Scientist: The starting design is an antibody Fv against the cold-shock domain of human protein lin-28 homolog B.

The target sequence is: RGTGHCKWFNVRMGFGFISMINREGSPLDIPVDVFVHQSKLFMEGFRSLKEGEPVEFTFKKSSKGLESIRVTGP

The starting design is: VH: EVQLVQSGAEVKKPGSSVKVSCKASGGIFSFYEYSWVRQAPGQGLEWMGAILLLIDFLNYAQKFQGRVTITADESTSTAYMELSSLRSEDTAVYYCARGARKNDVLDYWGQGTLVTVSS VL: NFMLTQPHSVSESPGKTVTISCTRSSGSITSRDVQWYQQRPGSAPTTVIYENSKRPSGVPDRFSGSIDSSSNSASLTISGLKTEDEADYYCQSVDLSTLDIIFGGGTKLTVL

The predicted pose of the binder on its target:
Amino acid sequence: RGTGHCKWFNVRMGFGFISMINREGSPLDIPVDVFVHQSKLFMEGFRSLKEGEPVEFTFKKSSKGLESIRVTGP
Amino acid sequence: EVQLVQSGAEVKKPGSSVKVSCKASGGIFSFYEYSWVRQAPGQGLEWMGAILLLIDFLNYAQKFQGRVTITADESTSTAYMELSSLRSEDTAVYYCARGARKNDVLDYWGQGTLVTVSS
Amino acid sequence: NFMLTQPHSVSESPGKTVTISCTRSSGSITSRDVQWYQQRPGSAPTTVIYENSKRPSGVPDRFSGSIDSSSNSASLTISGLKTEDEADYYCQSVDLSTLDIIFGGGTKLTVL
């Protein structure tokens, strides 16, 4: 589990990256990028992210790095 | 440094096919959208389609549906565009272009590949 | 897909100001950002404006972009025209219903 903010999100292509700044309740020394697809955004009437938007999320490790499973607002 | 280097000019007969390559450097190849854009002599830019491997995205402009095939090979960082059933009106310069991640810009372009279709 | 309509050609004298319009045929011009490209003869296009009004590094501030919701159009304005600005200019946006990249028809700028 992590918290952070939207690094960038491409609404046209439906994906982006989250900059994770806290992991399992602990601050990270260096933020870690987490891939997010629009299908994993669980927000009322909202299927995109704006740069800098704060988020809470769960994630998994995949062959291409960290991938979000469920992304919500704070 | 980002570079897109395309294959050389081709002369083709009507009814044949052409396959143009676009070798990309800079960044992780599968993370970017690669578009193909053509320009007939004295004419404007015409988007043909695009591929983005990370999300299995493949999109063709309706005009070229059925004649164009866009592929990519991550191991060689190379995108390909193949146009079949060539006609004289397919004579054009064919560009590959890389899309920016954060916006809708095509921010890097290949040098262009002239394809001439004549009998 | 919607269309982006540009004037076929425009001309103006060195030192003057020119504006190139880009009118969207259906749906709102504000629904998606507009980019502008410059293309000199024999060369690939290069970006001069992105996200409606932003300039990439290296593009002089005499290039500006704007949106007019009432006319459903975007505009590229070039002030202090130089002979080197003689080129073709294309606007570009995206049709979110198809995810297609849409170019305007292009405008040939002549600097007399």

How does it sit on the target?

Colleague: That is uncertain, because the predictions don't settle on a placement. Every call on whether a change strengthens, weakens or maintains binding is computed rather than measured, as is every structure. HC and LC mark the binder's heavy and light chains, each numbered sequentially. Each round builds on the best design so far, which we call the reference.

Scientist: Does LC L96D, in CDR-L3, disrupt the binder's association with the target?

Colleague: Yes, association is predicted to be disrupted. A hydrophobic leucine becomes a short, negatively charged aspartate, which is costly to bury. Neither version has a reliable placement, though, so no particular contact can be blamed. L96 stays.

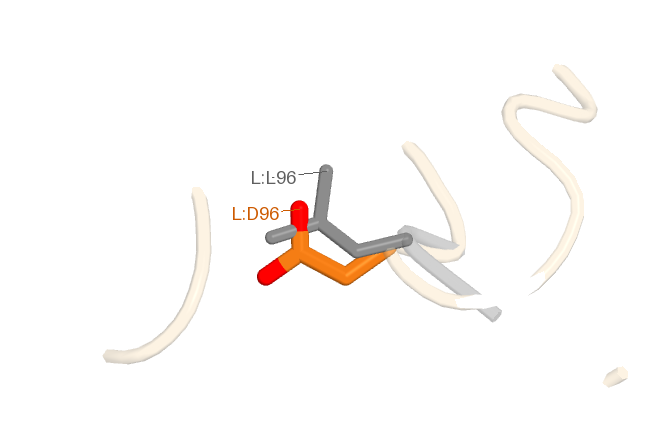
LC L96D with the old binder laid onto the new pose, the old side chain gray and the new orange; target residues are blue in close-ups, but none is near enough here. In every panel, a dashed line is a polar contact in that particular model; the description keeps to bonds found in a majority of the models.

Scientist: If we make HC L54Q in CDR-H2, with HC R101H and D104W in CDR-H3, do we lose affinity?

Colleague: Yes, predicted affinity falls. Position 54 turns polar, 101 loses a long, positive side chain, and 104 trades a small acid for a bulky ring. With no dependable pose and three simultaneous changes, the cause stays open. None is kept.

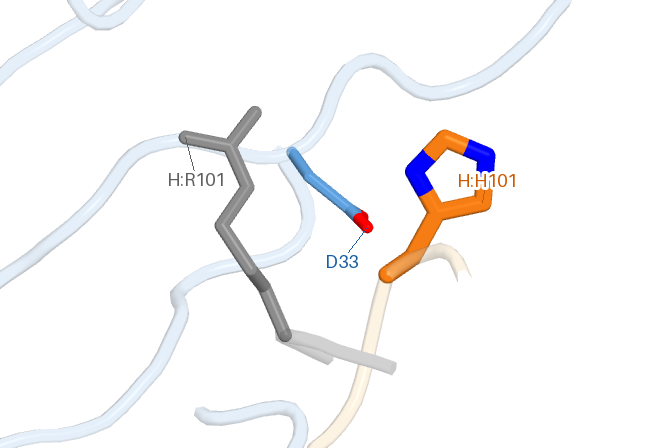
HC R101H with target D33, the old binder laid onto the new pose.

Scientist: What is the expected binding outcome of HC E33Q in CDR-H1, together with LC L96W and I101D in CDR-L3?

Colleague: Probably diminished binding. The HC loses a negative charge, while the LC gains a large aromatic and has an acid in place of a hydrophobic residue. The contacts are too uncertain to say which matters, and the starting design remains the reference.

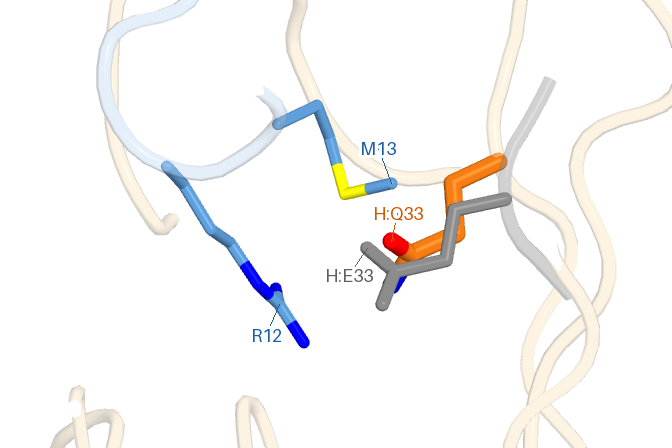
HC E33Q with target R12 and M13.

Scientist: Following HC L54Y alone, how does the binder compare with the reference?

Colleague: It is predicted to bind comparably. This CDR-H2 position seems to tolerate tyrosine's ring and hydroxyl, but the binder's placement is still unresolved, and the change isn't adopted.

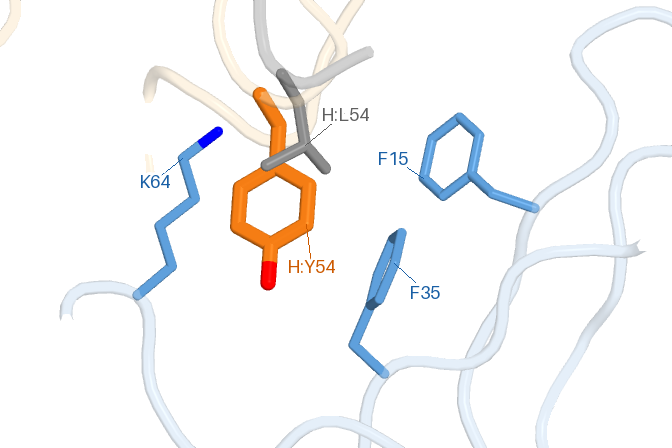
HC L54Y with target F15, F35 and K64.

Scientist: Does HC L54F disrupt association?

Colleague: Probably yes, though this prediction carries some doubt. Phenylalanine is tyrosine without the hydroxyl, so ring size alone is an unlikely explanation. There are no trustworthy contacts to account for the difference, and the reference stands.

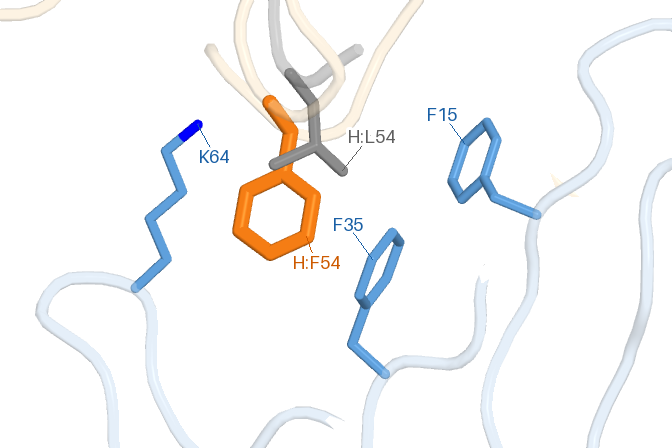
HC L54F with target F15, F35 and K64.

Scientist: If we make HC F57M, also in CDR-H2, do we lose affinity?

Colleague: No, predicted affinity is kept. Flexible methionine replaces a rigid ring and remains hydrophobic. The pose is unsettled either way, but the tie suggests the ring isn't essential. With nothing gained, F57 stays.

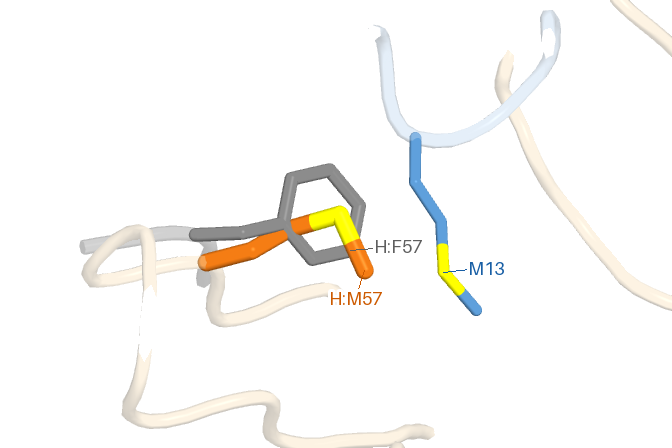
HC F57M with target M13.

Scientist: What should we expect from HC L52V in the same loop?

Colleague: Diminished binding is the prediction. Valine is shorter than leucine and branches closer to the backbone, which could alter the loop's shape. Without a firm placement that is only a guess. The change is dropped.

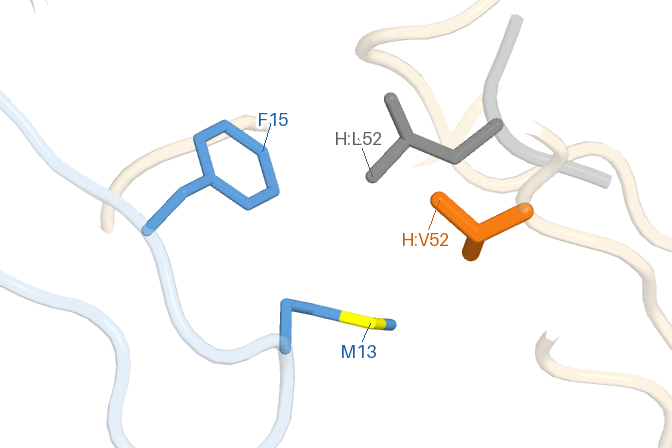
HC L52V with target M13 and F15.

Scientist: Following HC D104N in CDR-H3, how does the binder compare with the reference?

Colleague: It is predicted to bind better, and it now takes a defined pose where the aspartate version had none. HC N104 hydrogen-bonds to target N10, on a strand, and to target R12, in a loop, while also resting against R12.

Asparagine is about the size of aspartate, but it is neutral and can donate hydrogen bonds as well as accept them. You might expect an acid to suit a nearby arginine, yet this spot seems to prefer the amide. This design becomes the reference.

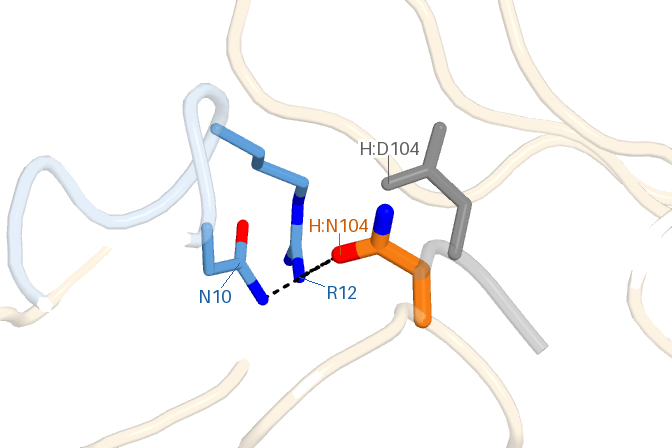
HC D104N with target N10 and R12.

Scientist: Does combining HC L52N and L54F with LC L99G, in CDR-L3, disrupt association?

Colleague: No, association is predicted to be promoted. HC L54 lay against target F15 and F35. HC F54 keeps both, reaches target F17 and K64, and makes a backbone hydrogen bond to K64. An aromatic ring plausibly suits that cluster of phenylalanines on the target's strands.

Meanwhile, HC N52 only grazes target M13 and F15, where leucine packed, and HC I55 and F57 lose their contact with M13. LC G99 gives up leucine's packing against target R12 but retains the backbone hydrogen bond, and LC L96 gains contact with target V11.

Scientist: But HC L54F looked unfavorable alone.

Colleague: That was in the starting design, before HC D104N. The settled pose or the accompanying changes may let the ring fit, but this round can't apportion the credit. All three changes enter the reference.

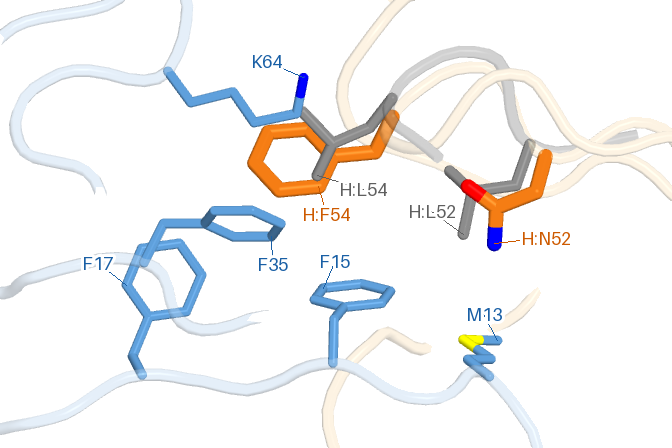
HC L54F and L52N with target M13, F15, F17, F35 and K64.

Scientist: If we make HC F57M, plus LC R32Q and D33P in CDR-L1, do we lose affinity?

Colleague: No, affinity is expected to hold. LC R32 leans on V11 in a target loop, and glutamine lets that contact go. HC 57 and LC 33 make no lasting contact before or after. The arginine's contact therefore looks dispensable, but the reference stays as it is.

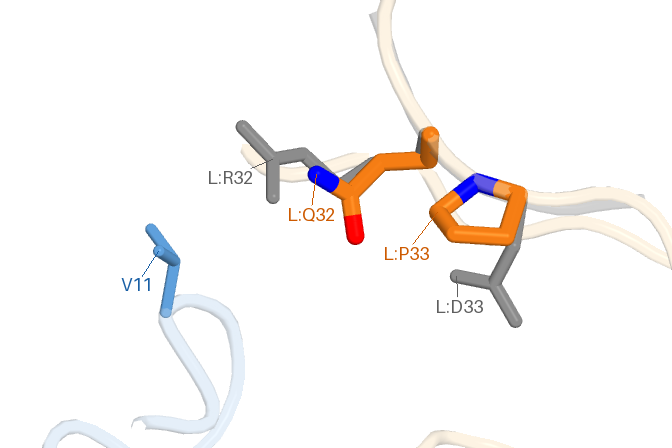
LC R32Q and D33P with target V11.

Scientist: What is the expected outcome of LC R32Q with HC F31S in CDR-H1 and LC D100S in CDR-L3?

Colleague: Probably slightly improved binding. LC Q32 again loses touch with target V11, and the other two positions don't consistently meet the target in either form. The contacts don't explain this small gain, and no single change can claim it. All three are carried forward.

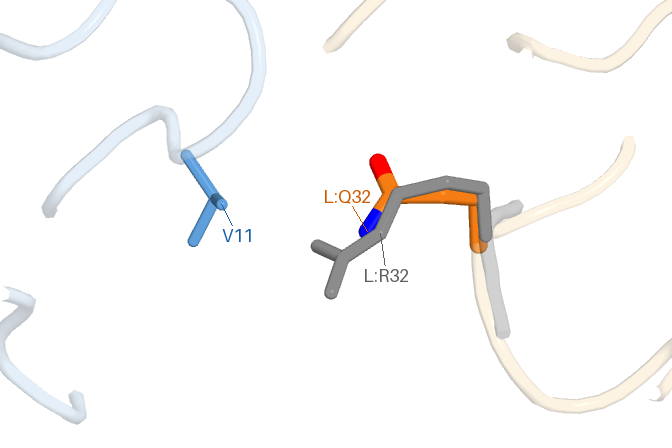
LC R32Q with target V11.

Scientist: Following HC K102I and N104E in CDR-H3, and LC I101E in CDR-L3, how does the binder compare?

Colleague: It is predicted to bind far worse than the reference, and it no longer has a reliable placement. In the reference, HC K102 lies against target W8, HC N104 hydrogen-bonds to target N10, and both HC N104 and LC I101 press against target R12.

Glutamate at HC 104 removes the side-chain hydrogen-bond donor and restores a negative charge, so the loss fits the earlier preference for asparagine over aspartate. Still, replacing the lysine or putting a charge in place of LC I101 could matter as much. All three are discarded.

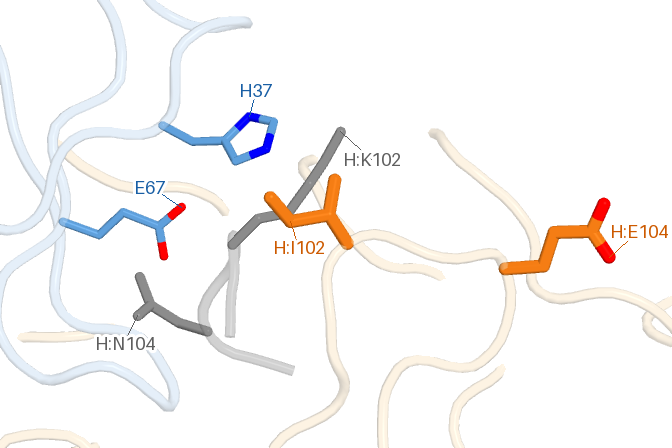
HC K102I and N104E with target H37 and E67, the old binder laid onto the new pose.

Scientist: Does HC N103Y, in CDR-H3, disrupt association?

Colleague: No, modelled association is slightly promoted. HC N103 makes a backbone hydrogen bond to target N10, whereas tyrosine only brushes that residue. The lighter contact doesn't account for a gain, although the ring might influence how the loop sits. HC Y103 joins the reference.

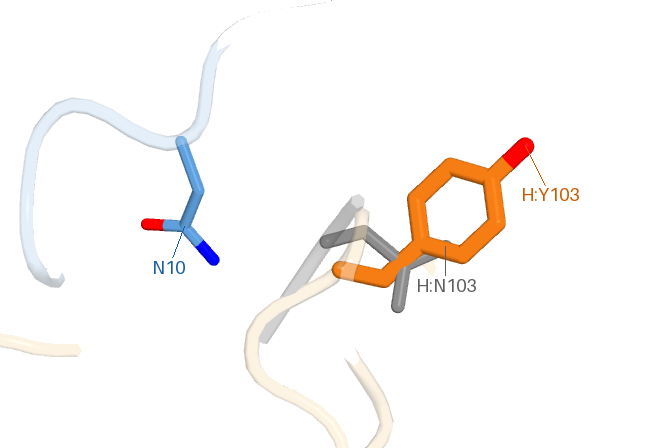
HC N103Y with target N10.

Scientist: If we make HC D107E, further along CDR-H3, do we lose affinity?

Colleague: No, computed affinity is about the same. Glutamate keeps the charge and adds a methylene, and neither acid holds a contact with the target. HC K102 picks up a backbone hydrogen bond to target N10, with no evident benefit. D107 stays.

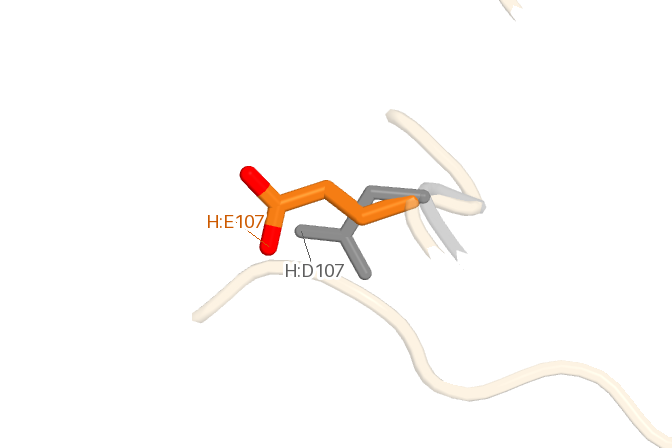
HC D107E, with no target residue near enough to be drawn.

Scientist: What is the expected outcome of HC R101M and Y103N with LC G99K?

Colleague: Probably diminished binding. HC M101 preserves the arginine's contact with target W8 and its backbone hydrogen bond to target N10, but meets target F15 instead of F17. The restored HC N103 just skims N10, as tyrosine did. LC K99 keeps the backbone bond to target R12 and adds packing, though it brings like charges together.

Elsewhere, HC N52, I55 and F57 gain packing against target M13, while HC F54 loses its backbone bond to target K64 and HC K102 loses a salt bridge with target E51. One reading is that the interface shifts, and the added packing fails to repay those polar losses. No individual change is isolated, and none is kept.

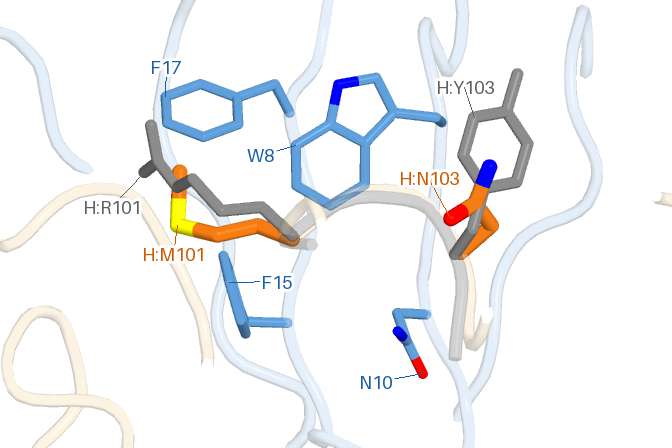
HC R101M and Y103N with target W8, N10, F15 and F17.

Scientist: Which design comes out best overall?

Colleague: The reference established by HC N103Y. It carries HC F31S, L52N, L54F, N103Y and D104N, with LC R32Q, L99G and D100S. It is predicted to bind far better than the start, with moderate confidence in the modelled interface.

Its sequence is: VH: EVQLVQSGAEVKKPGSSVKVSCKASGGIFSSYEYSWVRQAPGQGLEWMGAINLFIDFLNYAQKFQGRVTITADESTSTAYMELSSLRSEDTAVYYCARGARKYNVLDYWGQGTLVTVSS VL: NFMLTQPHSVSESPGKTVTISCTRSSGSITSQDVQWYQQRPGSAPTTVIYENSKRPSGVPDRFSGSIDSSSNSASLTISGLKTEDEADYYCQSVDLSTGSIIFGGGTKLTVL

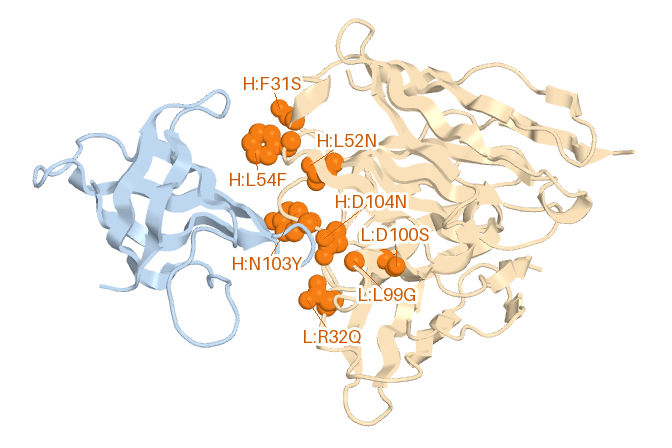
The whole final complex, with the target pale blue, the binder pale orange and the side chains that differ from the start as orange spheres.

Scientist: So what does this target want from a binder?

Colleague: The predictions favor hydrophobic cover for its aromatic strands. HC F54 and I55 share target F15 and F35, with F54 also reaching target F17 and K64. Long, positive side chains at HC 101 and 102 lie against target W8, and K102 pairs with target E51. At HC 104, they favor a small neutral amide that hydrogen-bonds to target N10, the clearest gain from a single change.

They also favor surrounding target R12 with mixed chemistry: a salt bridge from HC E33, hydrophobic packing from LC V94, L96 and I101, and a backbone hydrogen bond from LC 99, where glycine suffices.

They disfavor acids at HC 104 and LC 96 and, in the starting design, valine at HC 52. Acids at LC 101 and replacements of HC E33, R101 or K102 also look risky, though that evidence comes only from combined changes.